# Edits to a nanobody directed at a ribbon-helix-helix antitoxin

The target was a ribbon-helix-helix domain protein from Bacillota, the antitoxin component of a toxin-antitoxin system.

Target sequence: MMEAIYTFNGKDITMNVCLQIRAVVNIIQEQLNLSFEDAMLEFYRSETYKTLQQTENALWAESPEFITDMFFAEREGREF

Starting nanobody, numbered sequentially rather than by an antibody scheme: QVQLQESGGGLVQAGGSLRLSCAASGTISSKTRYGWYRQAPGKERELVAGISSRGRTNYADSVKSRFTISRDNAKNTVYLQMNSLKPEDTAVYYCAAFVYRGGLKVYWGQGTQVTVSS

Predicted starting complex, target first:
Amino acid sequence: MMEAIYTFNGKDITMNVCLQIRAVVNIIQEQLNLSFEDAMLEFYRSETYKTLQQTENALWAESPEFITDMFFAEREGREF
Amino acid sequence: QVQLQESGGGLVQAGGSLRLSCAASGTISSKTRYGWYRQAPGKERELVAGISSRGRTNYADSVKSRFTISRDNAKNTVYLQMNSLKPEDTAVYYCAAFVYRGGLKVYWGQGTQVTVSS
């Protein structure tokens, strides 16, 4: 039985969060022309990733495009 | 730079209804996300309901089907309709706004008391 890493309102949303991470990293990879591993490292360093892990704010329920836009706004020092 | 003002709290009998409002002002945008939280005496603050930038909602199990969060972007206002209130819903209710400016910033209102008598 897999232990829940991420929960929201008592529900196991680990799969939802993991799928979002993959989708976002794929977009970053394409836009920055990076290997998957390098795009993962860029995302994992970001405050956007830390925010995604704080499941109470429900960022995981936004689209991958919303989350990716947040990542690039952070990276570029822009307001989101 | 964001100010939130809650209103609509008060005393109500069990089974009754209240509608909370949260008016937001300052540096907000269509991408701002909101949530309602509550804190009862002696307990930790808990999420009640959230609403995404595109209007997608989420709820704590304890309030699901009884509470409805909504937003009016023209008025920069978020609402919490609370039906079928129970004594365990008694708490101070807080509005939160999630804003990104070089990182996540969370702004809180001062809170509005909701008291549900049996």

All structures and effects on binding described here came from computational prediction, not from experiment.

## Trial 1: N58L/Y100F

In terms of predicted binding, N58L/Y100F was a large improvement over the starting design and became the incumbent, the best design so far. In CDR2, Asn58 had rested against target Phe8; leucine reached Trp60 as well, a plausible fit for an aromatic surface. In CDR3, Phe100 kept tyrosine's contacts with target Met70 and Phe80, gave up Thr51 and a backbone hydrogen bond to Phe80, and gained Glu47, Thr48 and Glu74. Binder Lys31 also formed a salt bridge with target Asp69. This trial alone could not divide the credit between the edits.

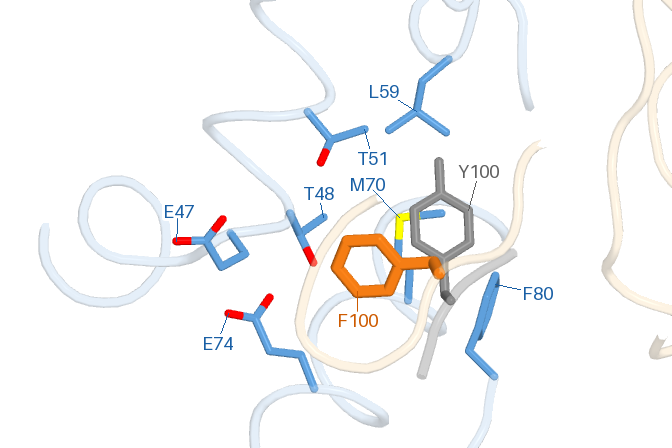
Y100F, with the old side chain in gray, the new one in orange, and target residues including Glu47, Thr48, Met70 and Phe80 in blue. The close-ups each come from a single predicted structure, whose polar contacts are dashed; only those that persist from model to model count as bonds in the text.

## Trial 2: L104R

Set against the incumbent, L104R was a severe regression in modelled binding. Leu104, in CDR3, had lain against target Thr51 and Asn57. With arginine, no reliable complex was predicted, suggesting that a long, charged side chain was poorly suited to this uncharged patch.

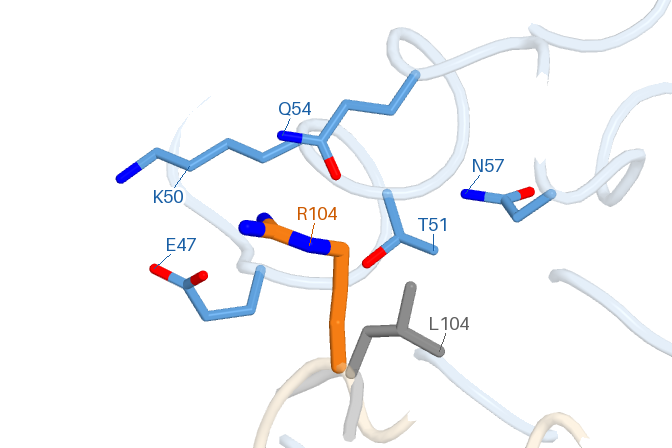
L104R beside target Glu47, Lys50, Thr51, Gln54 and Asn57.

## Trial 3: R33I

For binding to the target, R33I was predicted to be highly detrimental. Arg33, in CDR1, had hydrogen-bonded to the backbone of target Asn57 while lying along Leu59, Glu62 and Phe66. Isoleucine has neither that reach nor a side-chain hydrogen-bond donor, which may explain why the variant could not be placed with confidence.

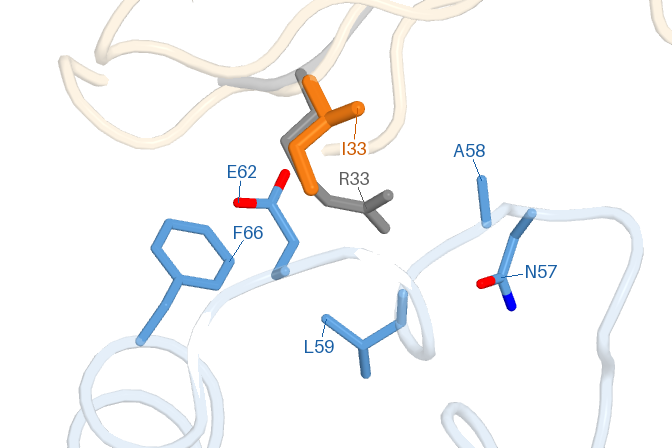
R33I laid onto the earlier design's pose, near target Asn57, Leu59, Glu62 and Phe66.

## Trial 4: G102S

With G102S introduced, the computed affinity fell. Gly102, in CDR3, had only grazed target Glu47 and Glu74, and serine grazed Glu47 alone. So small a difference did not explain the loss, although the loop may have relied on glycine's backbone flexibility.

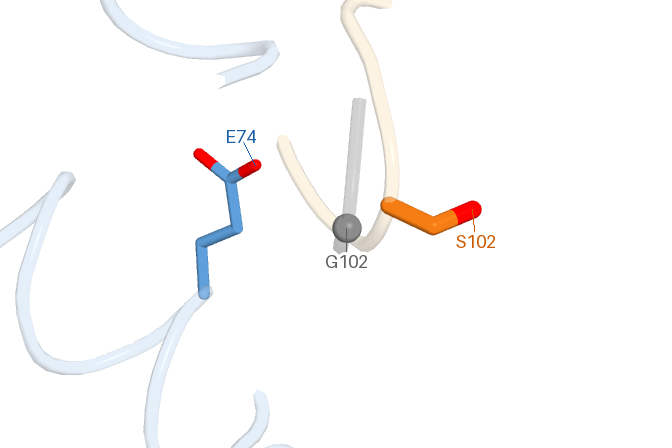
G102S near target Glu74.

## Trial 5: F100M

The edit F100M loosened the binder's predicted hold on the target. Methionine retained target Glu47 and Met70 and gained Thr51 and a backbone hydrogen bond to Phe80, but no longer packed against Thr48, Glu74 or Phe80. A flexible chain apparently filled this site between helices less well than a flat ring.

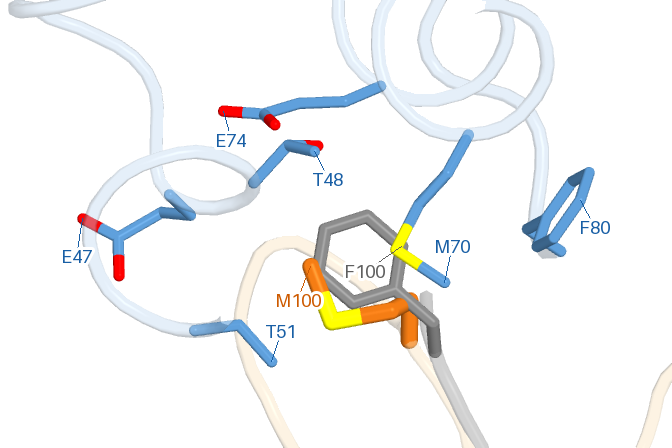
F100M among target Glu47, Thr48, Thr51, Met70, Glu74 and Phe80.

## Trial 6: L58E

In terms of predicted binding, L58E was a long step backward from the incumbent. The leucine had covered target Phe8 and Trp60, whereas glutamate yielded no dependable binding mode. Burying a carboxylate against aromatic rings is costly, and the target's net negative charge may have added to the penalty.

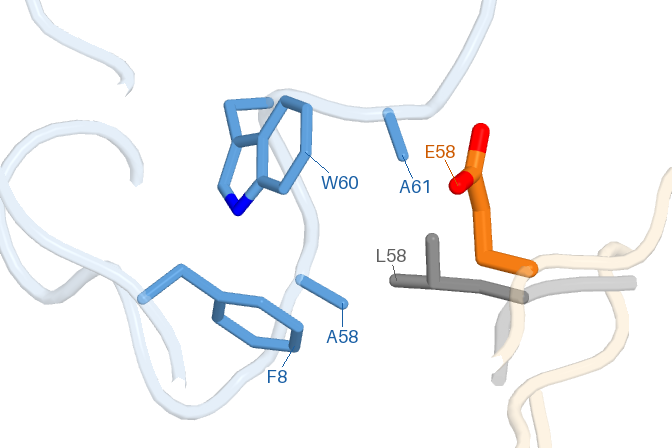
L58E beside target Phe8, Ala58, Trp60 and Ala61.

## Trial 7: F100Y

Relative to the incumbent, F100Y was a regression in modelled binding. The restored tyrosine returned to target Thr51, Met70 and Phe80, leaving Glu47, Thr48 and Glu74. A new salt bridge between binder Arg33 and target Glu62 did not compensate. This reversal isolated one edit from the first trial, indicating that removal of the hydroxyl had contributed to that gain.

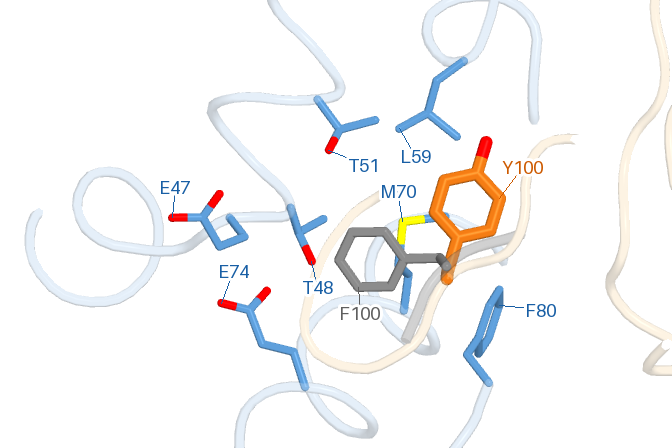
F100Y among target Glu47, Thr48, Thr51, Met70, Glu74 and Phe80.

## Trial 8: S53V

For binding to the target, S53V was predicted to be beneficial, and it was carried forward into a new incumbent. Ser53, in CDR2, had made only glancing contact with target Glu62 and Phe66. Valine settled against Phe66, probably because its methyl groups offered the ring a nonpolar surface that serine lacked.

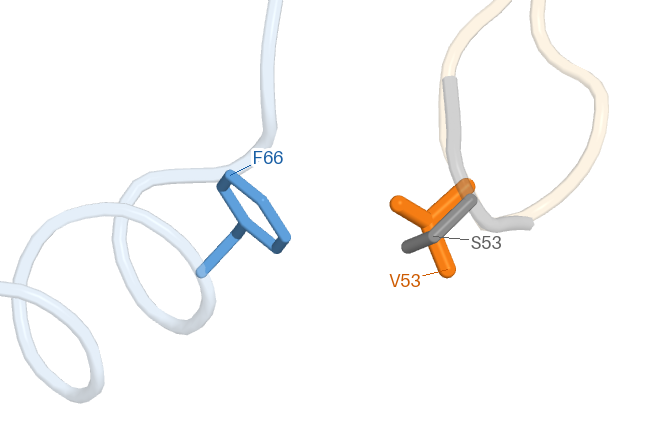
S53V beside target Phe66.

## Trial 9: R33N/L104H

With R33N/L104H introduced, the expected affinity fell sharply, and no credible complex emerged. Asparagine was probably too short to replace Arg33 at the backbone of target Asn57, while histidine put a polar ring where Leu104 had met target Thr51 and Asn57. Either edit could have been responsible.

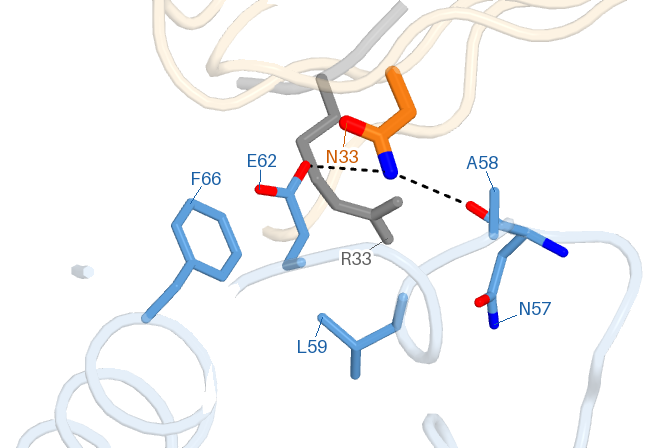
R33N near target Asn57, Leu59, Glu62 and Phe66.

## Trial 10: L58I/F98P

The pair L58I/F98P left the predicted hold on the target much looser, with the binder's placement uncertain. Isoleucine moved the branch point of the side chain that had covered target Phe8 and Trp60. Proline removed the ring that had contacted target Asn57 and constrained the backbone at the base of CDR3. Their effects could not be separated.

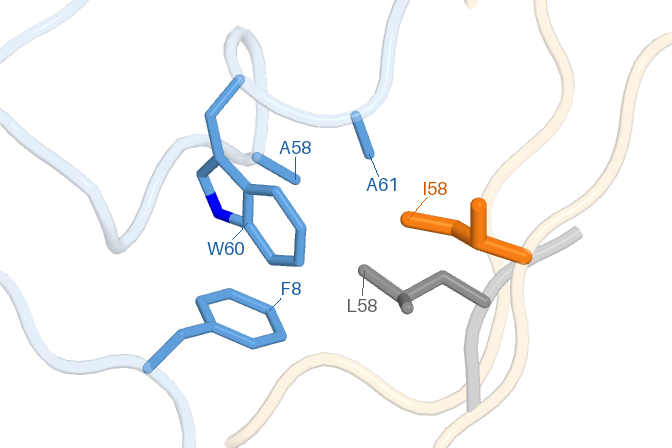
L58I beside target Phe8, Ala58, Trp60 and Ala61.

## Trial 11: R56W/L104Y

In terms of computed binding, R56W/L104Y was a major step backward. In CDR2, tryptophan replaced the hydrogen bond from Arg56 to the backbone of target Ala61 with simple packing. Tyr104 kept target Thr51 and Asn57 and added Met70. Elsewhere, binder Lys31 lost its salt bridge to Asp69, and binder Leu58 lost Trp60. The bulkier rings may have shifted the interface, though neither was tested alone.

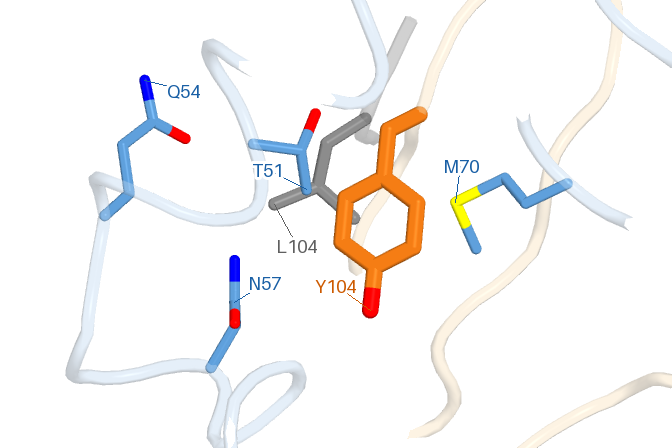
L104Y beside target Thr51, Gln54, Asn57 and Met70.

## Trial 12: R33P

Compared with the incumbent, R33P was a steep regression in predicted binding and gave no trustworthy pose. Proline could neither donate the hydrogen bond to target Asn57 nor span Leu59, Glu62 and Phe66, and it may have distorted the binder's backbone. As with isoleucine, the result pointed to a need for arginine's length and polar tip.

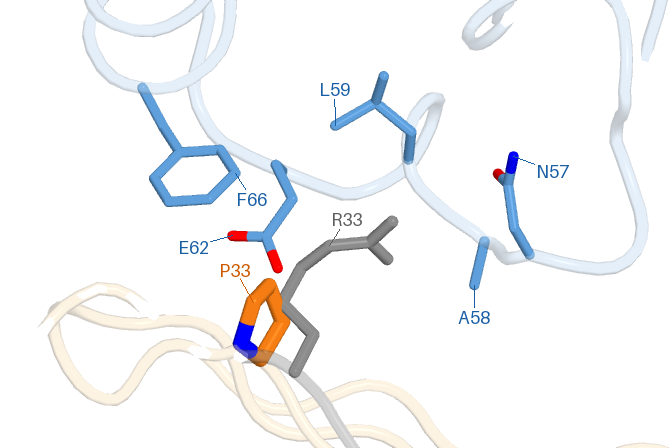
R33P near target Asn57, Leu59, Glu62 and Phe66.

## Trial 13: S52T

For modelled binding, S52T was beneficial, and this variant became the incumbent. Ser52, in CDR2, had merely brushed target Glu62; threonine packed against both Ala61 and Glu62. Binder Arg33 gained a further hydrogen bond to Asn57, and binder Val53 reached Glu62, although Phe100 lost target Phe80. The added methyl group seemed to fill a small gap while the hydroxyl was preserved.

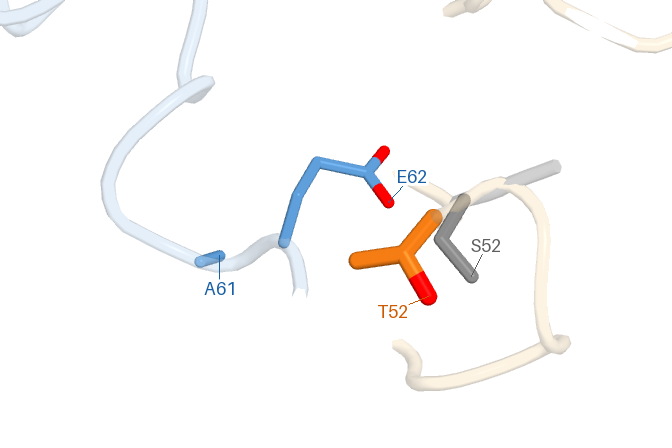
S52T beside target Ala61 and Glu62.

## Trial 14: K31G/F100Y

With K31G/F100Y introduced, the predicted affinity dropped steeply. Lys31, in CDR1, had lain against target Phe66 and Phe80 and paired with Asp69; glycine lost the salt bridge and scarcely reached the rings. Tyr100 gained hydrogen bonds to target Glu74 and the Thr48 backbone, but these did not rescue the design. Because tyrosine had already been unfavorable alone, the cost of removing lysine remained uncertain.

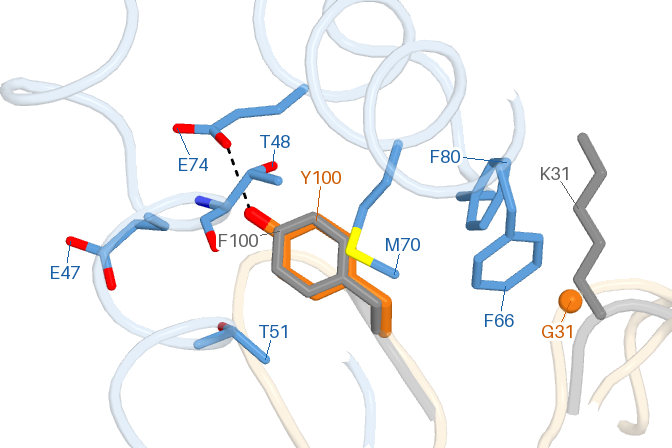
K31G/F100Y near target Glu47, Thr48, Phe66, Met70, Glu74 and Phe80.

## Trial 15: R56T/F100Y

The combination R56T/F100Y greatly loosened the binder's computed hold. Thr56 made no consistent contact with the target, forfeiting arginine's hydrogen bond to the Ala61 backbone. Tyr100 again traded target Glu47, Thr48 and Glu74 for Thr51 and Phe80. Both edits plausibly contributed, in unknown proportions.

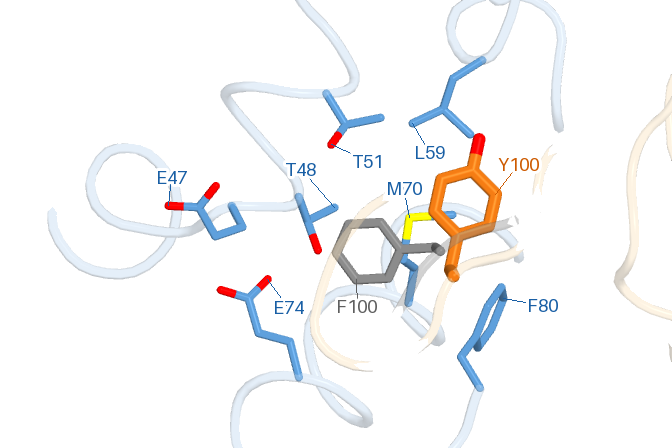
F100Y among target Glu47, Thr48, Thr51, Met70, Glu74 and Phe80.

## Trial 16: R54L

In terms of predicted binding, R54L was neither a clear gain nor a clear loss, and the incumbent was retained. Arg54, in CDR2, had skimmed target Ser63, and leucine skimmed Glu62 instead. The position appeared too peripheral for its charge to matter much.

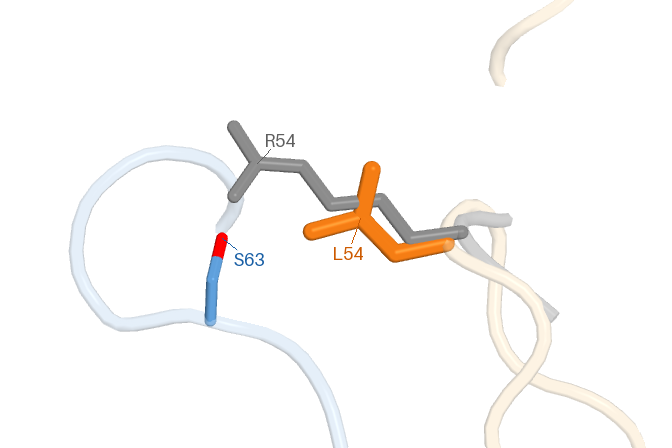
R54L near target Ser63.

## Trial 17: Y59F

Y59F brought essentially no change in modelled binding and was not adopted. Both tyrosine and phenylalanine at this CDR2 position made only marginal contact with target Asn9, so the hydroxyl seemed to contribute little.

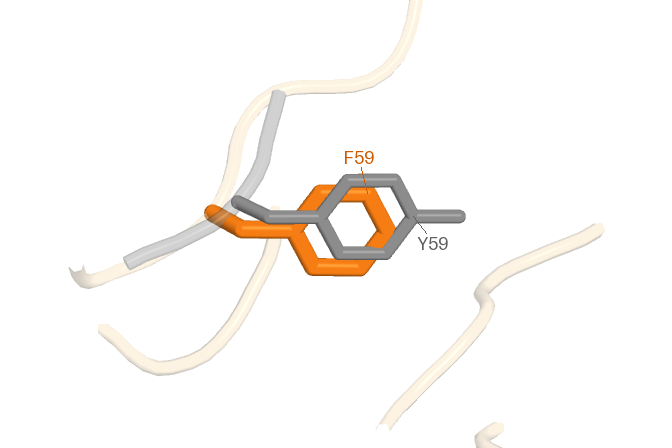
Y59F, with no target residue close enough to be drawn.

## Trial 18: T52V

For binding to the target, T52V was predicted to be strongly detrimental. Valine kept target Glu62 but lost Ala61, as did binder Leu58, and binder Arg33 lost its additional hydrogen bond to Asn57. Since valine closely matches threonine in shape, the hydroxyl was implicated. It made no evident hydrogen bond to the target and may instead have organized neighboring binder residues.

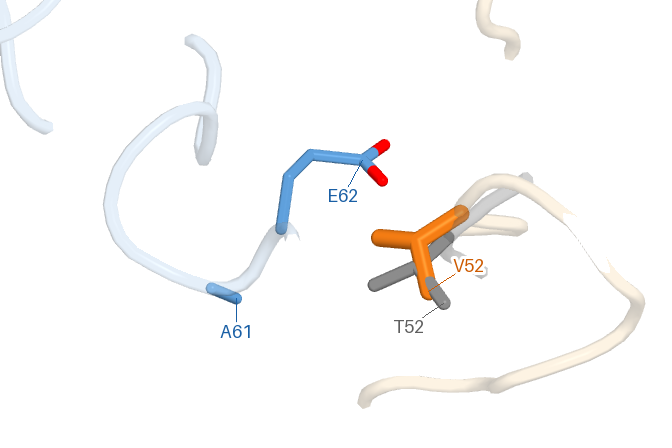
T52V beside target Ala61 and Glu62.

## Trial 19: F98Y

With F98Y introduced, the expected affinity held roughly steady, and the incumbent stood. Either ring at this CDR3 position rested on target Asn57. The site apparently had room for a hydroxyl but gained nothing from it.

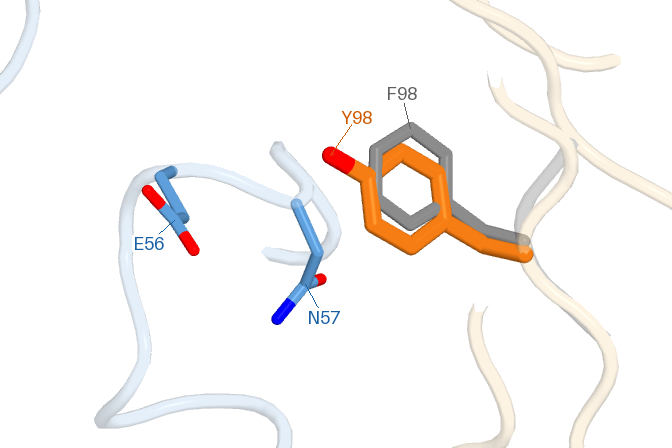
F98Y beside target Glu56 and Asn57.

## The final design and the target's preferences

The best design was the incumbent from trial 13, carrying S52T/S53V/N58L/Y100F. It was predicted to bind far better than the starting nanobody, through a confidently modelled interface.

Final sequence: QVQLQESGGGLVQAGGSLRLSCAASGTISSKTRYGWYRQAPGKERELVAGITVRGRTLYADSVKSRFTISRDNAKNTVYLQMNSLKPEDTAVYYCAAFVFRGGLKVYWGQGTQVTVSS

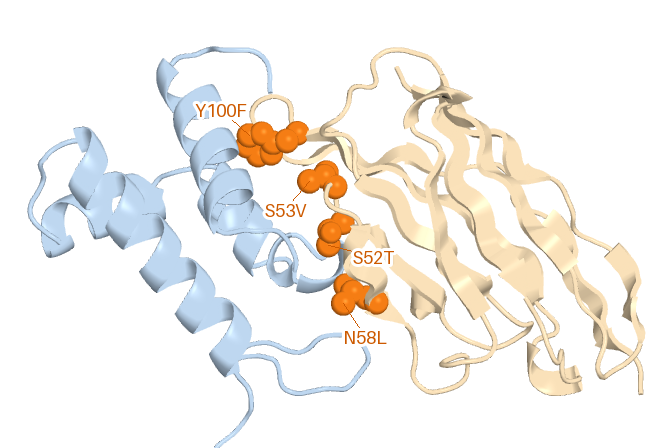
The final complex, with the target in pale blue, the binder in pale orange, and side chains that differ from the start as orange spheres.

The predictions favored nonpolar side chains at several binder positions: Leu58 on target Phe8, Trp60 and Ala61; Val53 on Phe66; Phe100 among Glu47, Thr48, Met70 and Glu74; and Leu104 on Thr51 and Asn57. Among the polar residues, they favored Arg33, long enough to hydrogen-bond to target Asn57, and Thr52 beside Ala61 and Glu62, where both methyl and hydroxyl appeared to matter.

Binder Lys31, paired with target Asp69, and binder Arg56, bonded to the Ala61 backbone, also seemed worth keeping, although each was altered only alongside another edit. The framework supplied contacts that were never varied: Tyr37 with the target's Glu56 backbone, Leu47 with Phe8 and Asn9, and Asp61 with Lys11. Binder positions 54, 59 and 98 tolerated leucine, phenylalanine and tyrosine, respectively, without benefit.

The predictions argued against shortening the binder's Arg33, placing glutamate at 58 or arginine at 104, removing the hydroxyl at 52, and replacing Gly102 with serine. At position 100 they favored plain phenylalanine over both methionine and tyrosine.